Side-chain substitutions in an antibody Fv against a bacterial NIPSNAP domain-containing protein

A lysine on one strand of the target, a bacterial NIPSNAP domain-containing protein, lay among four side chains of the starting antibody Fv. A phenylalanine and a leucine rested against it, a serine formed a hydrogen bond with it, and a glutamate paired with its charge. The rest of the site spread over neighboring strands, helices and loops.

Target sequence: MKEVICVKVKLKPNSLERVRAWACEINARRPEALETLARESVWIESVFLDANPLGDYLIYYMRADSLDRATTAALESTAAIDAFHKSFKRETWSEVQKLELLVDLQRTSE

Starting Fv: VH: QITLKESGPTLVKPTQTLTLTCTFSGFSEFNPDMWDSWIRQPPGKALEWLALIYPYGDVVNNPSLKSRLTVTKDTSKNQVVLTMTNMDPVDTATYYCARQKDFQQPKYWGQGTLVTVSS VL: DIQMTQSPSSLSTSVGDRVTITCRASQGIDKSLAWYQQKPGKAPKLLIYEATKLESGVASRFSGSGSGTDFTFTISSLQPEDVATYFCQQSLRLPYTFGQGTKLEIK

A model of the two together, with the target as the first chain:
């Protein structure tokens, strides 16, 4: 059974252009991003932007074989795209809050 | 091997300001997936979380103490510093720094330092 | 703030016995809960994280179960070195909050 997490990331002020540029870069480098997911045994990673008048947030959803292994792989990675992602977090992330899982439904048996 | 060590005064008079430093060794370089906390334990009582500092720079203080707390991080020295103003005898406690993998729970703890507040 | 209520507050039992300690959260916390062991004069030691996962290097006689609001910590066969205070901690919401602890002693 795969593990799931969703986190709400508060963004630093005036980060939206940077966030959109980051998303564009990740999408343009999709093969590299998928290699990172493979090393982490992450099956699904979706990131949503929640822009609102009192602050901007990212909603980060992830399914992996093991969240612990995903974290360990990220810590050990020397891939250029992973360094790019770490730099993005350093420059734009502020507070992180784990969201409470209430319902988790999956139809496929594989 | 990761180690954390708290340093600072062990005796403080009421109304004085306490400054404690947590020094990290081992996993001491910047890591966006490691979060740090200050936590205290009055003698014989439950632990009380004081503050969390994210690697990104932001700090969240316990609301019950937030006007008294300042937490800063110096990545060049691998240090996190707690400053707590207007100390009172009820603040007598062992003060710990702790590190955790992101949203999980504190895993690496310093040995703690007992701070006694008395005349 | 999320209140963590632990039961029992103290427990005295024999070597080899099964020990069960419970923790209840005042609102749902998913699996964002840890169990710690603390001996006098020492820092807490993480035993179980994310409610059910055994920390590296921790003996297999320790286990945790539950999610939502009701959690259980178990020592399958008590050993002399397990004399300590045990407590839970939630990490879903700041401020982190801790149970008041269970003092475990051997008869």
């Amino acid at each position: 059974m795969k593990e799931v997490i969703c986190v709400k990331v508060k963004l630093k002020p005036n980060s939206l252009e940077r966030v959109r540029a980051w998303a564009c870069e990740i999408n343009a480098r999709r093969p590299e991003a998928l290699e990172t997911l493979a090393r982490e045994s992450v099956w699904i990673e979706s990131v949503f932007l929640d822009a609102n008048p009192l602050g901007d947030y990212l909603i980060y959803y992830m399914r992996a074989d093991s969240l612990d292994r995903a974290t360990t792989a990220a810590l050990e990675s020397t891939a250029a795209i992973d360094a790019f992602h770490k730099s993005f977090k350093r420059e734009t992330w502020s507070e992180v809050q784990k969201l409470e899982l209430l319902v988790d439904l999956q139809r496929t048996s594989e | 091997q990761i180690t954390l060590k708290e340093s600072g005064p062990t005796l403080v008079k009421p109304t004085q300001t306490l400054t404690l430093t947590c020094t990290f060794s081992g996993f001491s370089e910047f890591n966006p997936d490691m979060w740090d906390s200050w936590i205290r334990q009055p003698p014989g009582k439950a632990l009380e979380w004081l503050a969390l500092i994210y690697p990104y720079g932001d700090v969240v203080n316990n609301p019950s103490l937030k006007s008294r707390l300042t937490v800063t991080k110096d990545t060049s020295k691998n240090q996190v510093v707690l400053t707590m103003t207007n100390m009172d005898p009820v603040d007598t406690a062992t003060y710990y720094c702790a590190r955790q993998k992101d949203f999980q729970q504190p895993k690496y703890w310093g040995q703690g330092t007992l701070v006694t507040v008395s005349s | 703030d999320i209140q963590m209520t632990q039961s029992p507050s103290s427990l005295s039992t024999s070597v080899g016995d099964r020990v069960t300690i419970t923790c209840r959260a005042s609102q749902g916390i998913d699996k964002s809960l840890a169990w710690y062991q603390q001996k006098p004069g020492k820092a807490p030691k993480l035993l179980i994280y994310e409610a059910t996962k055994l920390e590296s290097g921790v003996a297999s006689r320790f286990s945790g179960s539950g999610s939502g609001t009701d959690f259980t910590f178990t020592i399958s066969s008590l050993q002399p070195e397990d004399v300590a205070t045990y407590f839970c901690q939630q990490s879903l919401r700041l401020p982190y909050t801790f149970g008041q602890g269970t003092k475990l002693e051997i008869k």

All structures described here, and all gains, losses and ties in binding, were computed rather than measured. Numbering runs sequentially along each chain, and residues without a heavy-chain or light-chain label belong to the target. Each round altered the working design, meaning the best design up to that point, and only improvements were carried forward.

Round 1 tested light-chain Leu92Asn in CDR-L3, where the leucine lay against Lys98 and Glu100. Relative to the working design, the substitution was predicted to strongly disfavor complex formation. Asparagine made no lasting contact, and light-chain Asp30 lost its hold on Leu101. A nonpolar side chain here probably helps seat this edge of the light chain.

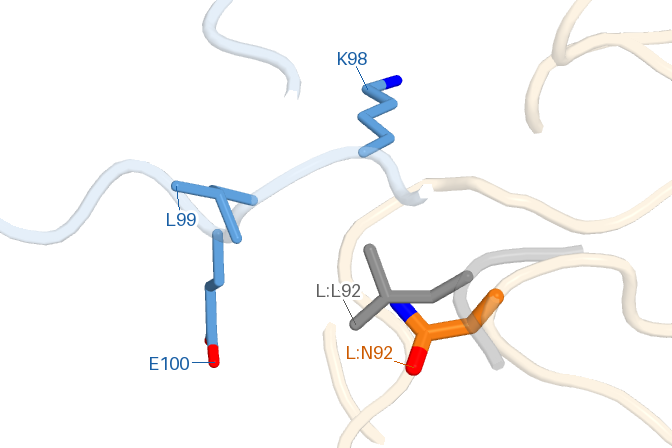
Light-chain Leu92Asn, with the old side chain in gray, the new one in orange, and target Lys98, Leu99 and Glu100 in blue. These views use one predicted model apiece and draw its polar contacts as dashes; some don't hold up in repeat predictions, and the text doesn't count them.

Round 2 made heavy-chain Asp102Gly, removing a CDR-H3 side chain that only grazed Thr71. The variant was a worse predicted binder than the working design. Glycine had no stable contact, and heavy-chain Asp33 lost its salt bridge to Lys89. The aspartate may have mattered more for loop shape than for direct contact.

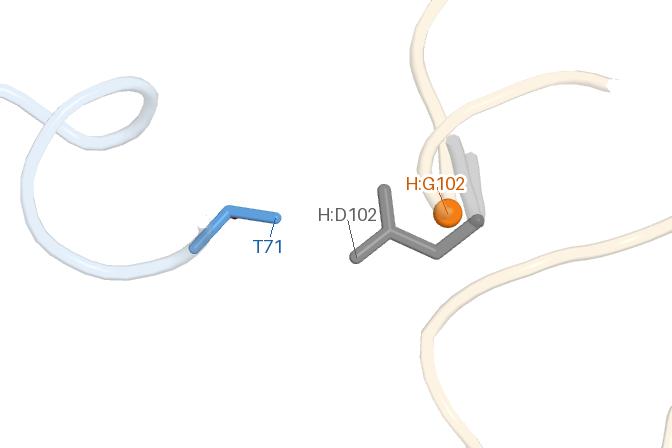
Heavy-chain Asp102Gly beside target Thr71.

In round 3, light-chain Ser32Glu replaced the CDR-L1 serine hydrogen-bonded to Lys98. The modelled association was much weaker than in the working design. Glutamate formed a salt bridge with Lys98, but light-chain Asp30 again let go of Leu101. Fitting in the longer side chain may have displaced the loop, at a cost greater than the new charge pair could repay.

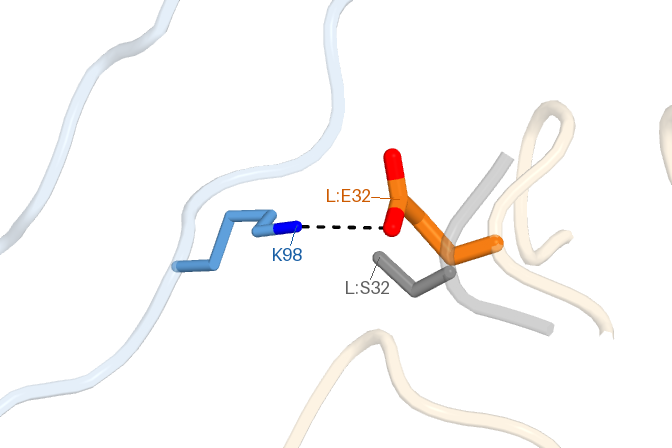
Light-chain Ser32Glu beside target Lys98.

Round 4 introduced heavy-chain Asn31Asp in CDR-H1, where the asparagine rested on the helix residue Leu75. Judged against the working design, it conferred improved predicted binding, and it was kept. The contacts did not explain the gain, since aspartate only brushed Leu75 and heavy-chain Phe30 left Arg90. The negative charge may have suited the nearby Lys86 and Arg90.

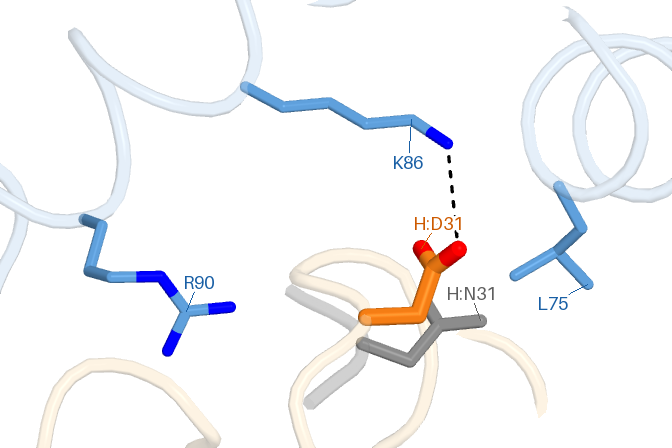
Heavy-chain Asn31Asp with target Leu75, Lys86 and Arg90.

Round 5 combined heavy-chain Asp102Ala/light-chain Leu92Gly. The aspartate now lay against Thr71, and the leucine against Lys98 and Glu100. The pair was predicted to disfavor complex formation sharply. Alanine lost Thr71, glycine scarcely reached Lys98, and heavy-chain Phe103 and light-chain Ser91 lost their hydrogen bonds to that lysine. Both truncations removed packing surface, so either could have contributed.

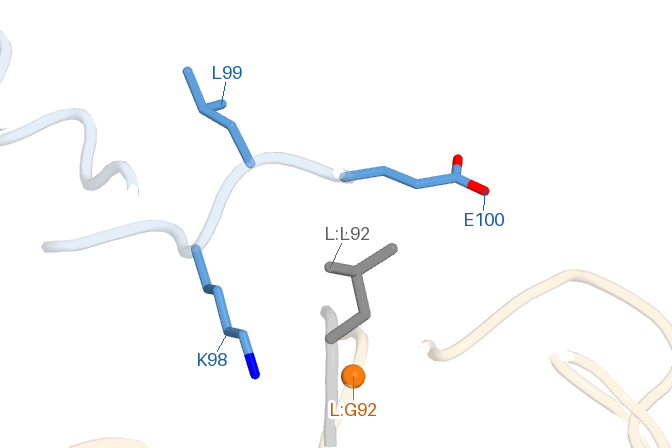
Light-chain Leu92Gly with target Lys98, Leu99 and Glu100.

Round 6 tested heavy-chain Tyr56Ile/light-chain Asp30Ala. The CDR-H2 tyrosine contacted Lys89, Arg90, Trp93 and Ser94 while its backbone bonded to Lys12, and the CDR-L1 aspartate hydrogen-bonded to the backbone of Leu101. The variant was a far worse predicted binder. It could not be placed reliably on the target, so the effects of losing the ring and the carboxylate remained unresolved.

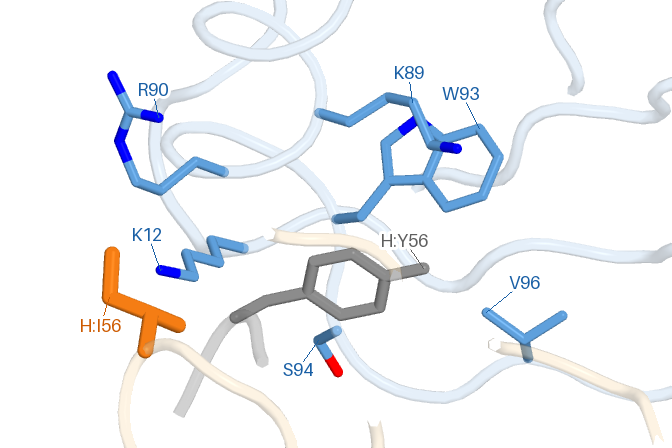
Heavy-chain Tyr56Ile with target Lys12, Lys89, Arg90, Trp93 and Ser94.

In round 7, light-chain Lys53Ile replaced a CDR-L2 lysine that formed a salt bridge with Glu3. The computed association was about as strong as in the working design, which was left unchanged. Isoleucine hardly met Glu3, and the hydrogen bonds from heavy-chain Phe103 and light-chain Ser91 to Lys98 disappeared. These polar links apparently added little, perhaps because water could take their place.

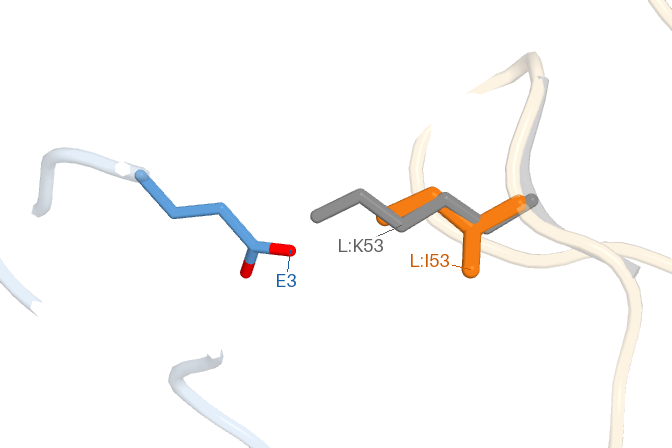
Light-chain Lys53Ile beside target Glu3.

Round 8 made light-chain Asp30Ile, changing the residue that touched Leu101 and bonded to its backbone. This conferred greatly diminished predicted binding. Isoleucine lay against Glu100 instead, and heavy-chain Lys101 lost its links to Asp68 and Thr72, although other hydrogen bonds to Asp68 appeared. A hydrocarbon side chain cannot accept a hydrogen bond from a backbone amide, which probably cost the loop an anchor.

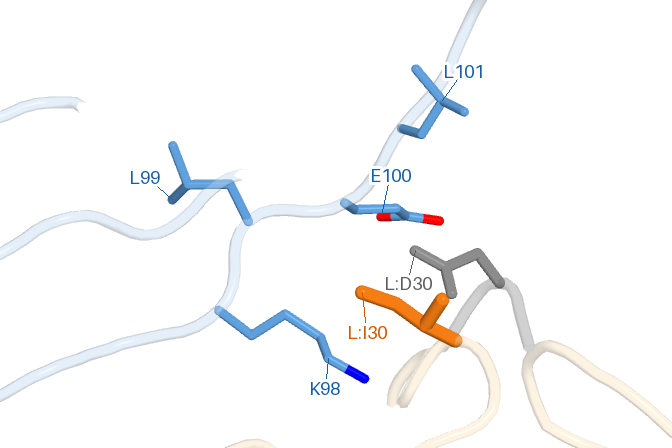
Light-chain Asp30Ile with target Lys98 through Leu101.

Round 9 paired heavy-chain Pro32Tyr/light-chain Gly28His, at positions in marginal contact with Arg90 and Glu100, respectively. In the prediction, the pair strongly disfavored complex formation. Tyrosine nevertheless lay against Lys86 and Arg90, and histidine hydrogen-bonded to Glu100, so the contacts did not account for the loss. Proline and glycine have unusual backbone preferences, and replacing either may have strained a loop.

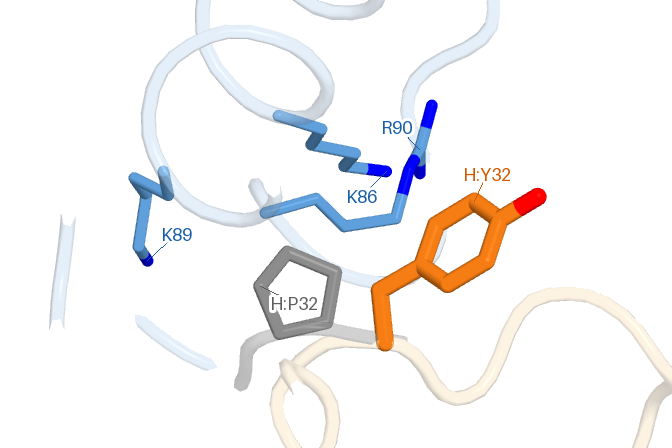
Heavy-chain Pro32Tyr with target Lys86, Lys89 and Arg90.

Round 10 tested heavy-chain Asp58Glu/light-chain Ser91His, whose original residues hydrogen-bonded to Ser94 and Lys98, respectively. The variant was about as good a predicted binder as the working design and was not adopted. Glutamate touched Ser94 without the hydrogen bond, histidine only skimmed Lys98, and heavy-chain Phe103 lost its backbone bond to that lysine. As in round 7, some hydrogen bonds seemed dispensable.

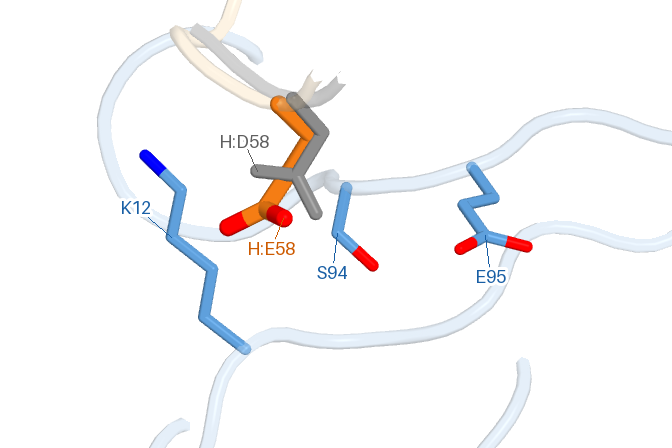
Heavy-chain Asp58Glu with target Lys12, Ser94 and Glu95.

Round 11 introduced heavy-chain Trp35Phe/light-chain Arg93Lys. The tryptophan rested on Val96, while the arginine lightly touched Gln97 and Lys98. The modelled association was far weaker, and no dependable arrangement of the complex emerged. Both substitutions preserved chemical class, which suggests that exact size or shape mattered at one position or both.

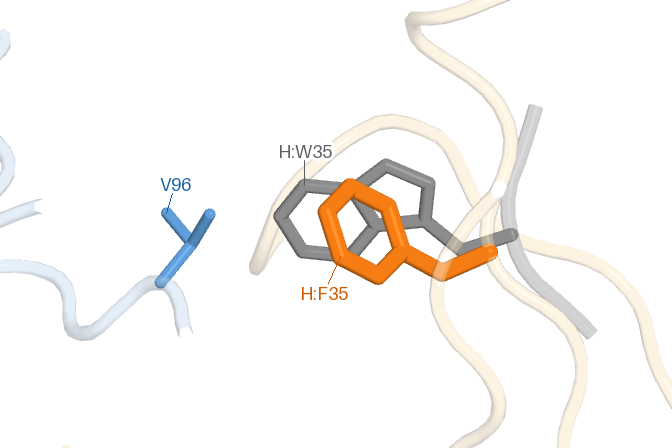
Heavy-chain Trp35Phe beside target Val96.

In round 12, light-chain Gly28Glu added a side chain where glycine had just reached Glu100. Judged against the working design, it conferred severely diminished predicted binding. No trustworthy structure resulted. Repulsion from Glu100 was possible, but a need for glycine in this loop would fit round 9 as well.

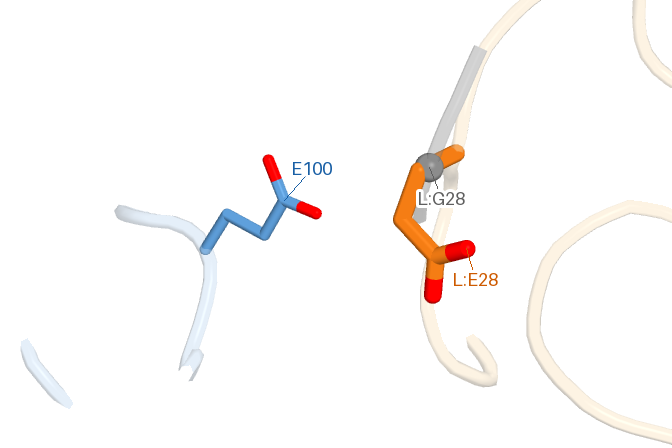
Light-chain Gly28Glu beside target Glu100.

Round 13 combined heavy-chain Tyr54Ala/light-chain Asp30Arg. The tyrosine lay along Glu95 and Val96 and bonded to the Val96 backbone, much as the aspartate did at Leu101. The pair was computed to disfavor complex formation heavily, and the binding geometry was uncertain. Removing two partners of the target backbone was a plausible cause, though their shares could not be separated.

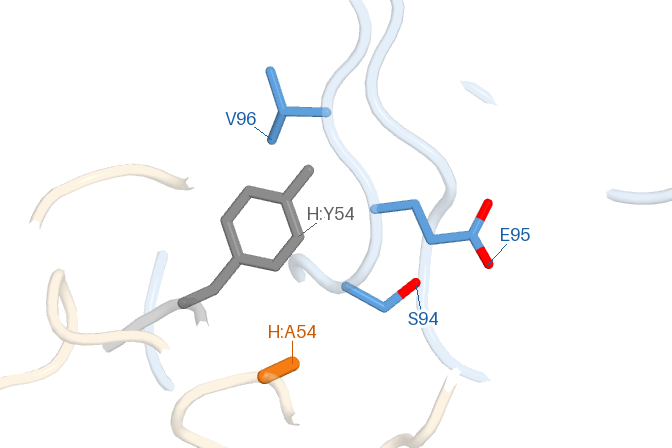
Heavy-chain Tyr54Ala with target Ser94, Glu95 and Val96.

Round 14 tested heavy-chain Tyr56Trp/Gln104Leu. The tyrosine contacted Lys12, Lys89, Arg90, Trp93 and Ser94, and the CDR-H3 glutamine made glancing contact with Leu67, Asp68, Thr71 and Lys98. The variant was a better predicted binder and became the working design.

Tryptophan gave up the Lys12 bond but kept the other contacts, reached Val96, and hydrogen-bonded to the backbone of Trp93 and Ser94. Leucine settled against Thr71, and heavy-chain Phe103 gained Met62. An indole offers a broad face and a hydrogen-bond donor, while leucine suits the methyl group of threonine, so either substitution or both could have helped.

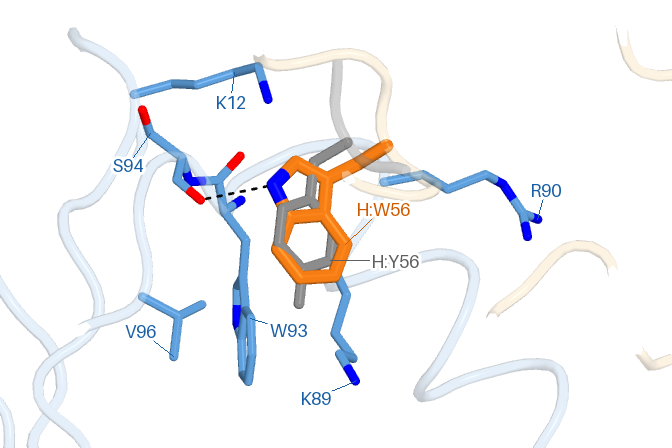
Heavy-chain Tyr56Trp with target Lys89, Arg90, Trp93, Ser94 and Val96.

Round 15 made light-chain Leu92Phe, at the leucine lying against Lys98 and Glu100. The expected association was about as strong as in the working design, and leucine stayed. Phenylalanine kept both contacts and added Leu99, while light-chain Asp30 came near the like-charged Glu100. Taken with the asparagine and glycine variants, this suggested a need for nonpolar bulk with some freedom of shape.

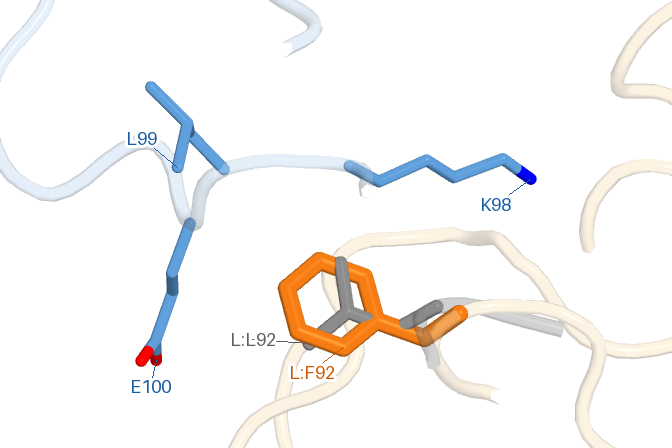
Light-chain Leu92Phe with target Lys98, Leu99 and Glu100.

Round 16 applied heavy-chain Trp35Phe alone, at the CDR-H1 contact with Val96. It conferred diminished predicted binding. The smaller ring found no steady partner, and heavy-chain Phe103 exchanged Met62, Leu67 and Thr71 for Val96. The tryptophan probably both covered Val96 and kept the CDR-H3 ring in position.

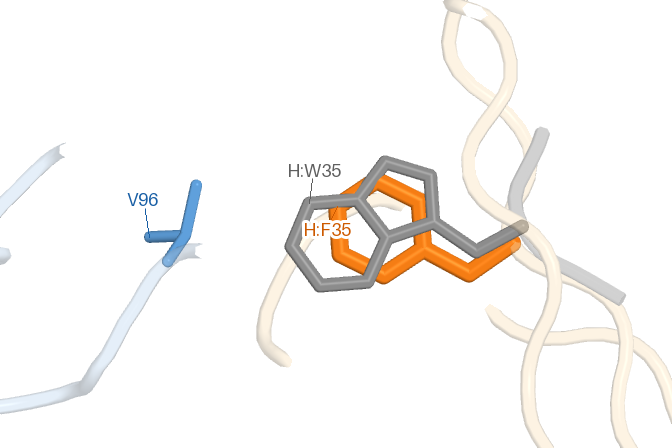
Heavy-chain Trp35Phe with target Val96.

Round 17 tested heavy-chain Phe30Asp/Phe103Leu. The first phenylalanine only brushed Leu75 and Glu76, whereas the second sat among Ile5, Val7, Met62, Leu67, Thr71 and Lys98. Relative to the working design, the pair was predicted to disfavor complex formation. The new aspartate bonded through its backbone to Arg90, and heavy-chain Asp31 paired with Lys86, but leucine reached only Val7, Val96 and Lys98. Poorer filling of the nonpolar pocket may have outweighed the polar gains, although neither substitution was tested alone.

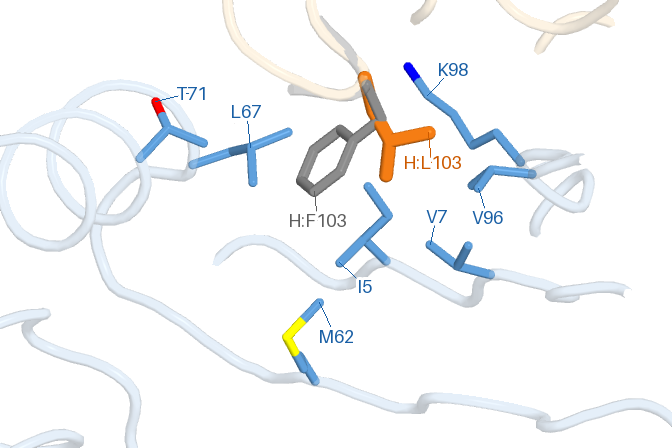
Heavy-chain Phe103Leu with target Ile5, Val7, Met62, Leu67, Thr71, Val96 and Lys98.

The best design was therefore that of round 14, carrying heavy-chain Asn31Asp/Tyr56Trp/Gln104Leu with the original light chain. Its interface was modelled with confidence, and its predicted binding was far better than that of the starting Fv.

Final Fv: VH: QITLKESGPTLVKPTQTLTLTCTFSGFSEFDPDMWDSWIRQPPGKALEWLALIYPWGDVVNNPSLKSRLTVTKDTSKNQVVLTMTNMDPVDTATYYCARQKDFLQPKYWGQGTLVTVSS VL: DIQMTQSPSSLSTSVGDRVTITCRASQGIDKSLAWYQQKPGKAPKLLIYEATKLESGVASRFSGSGSGTDFTFTISSLQPEDVATYFCQQSLRLPYTFGQGTKLEIK

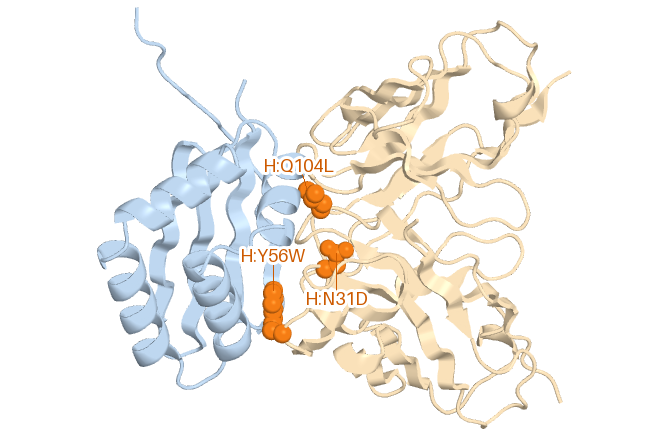
The final complex, with the target in pale blue, the Fv in pale orange, and heavy-chain Asn31Asp/Tyr56Trp/Gln104Leu as orange spheres.

For this target, the predictions favored an interface carried by large aromatic side chains: heavy-chain Trp35 and Tyr54 on Val96, heavy-chain Trp56 along Trp93 and Ser94, and heavy-chain Phe103 in the pocket around Ile5, Val7 and Met62. Of these, only heavy-chain Trp35 was tested in isolation. They also favored aspartate at heavy-chain positions 31 and 102, and heavy-chain Leu104 against Thr71 in combination with heavy-chain Trp56. The preferred light-chain residues were an aspartate at 30 to bond with the Leu101 backbone, glycine at 28, a small serine at 32, and leucine or phenylalanine at 92.

The predictions argued against shrinking the aromatic residues, placing glutamate at light-chain position 28 or 32, or disturbing the bond to Leu101. Light-chain positions 53 and 91 and heavy-chain position 58 appeared more tolerant. An added salt bridge or hydrogen bond was not enough to improve predicted binding when it came at the expense of existing packing or a backbone anchor.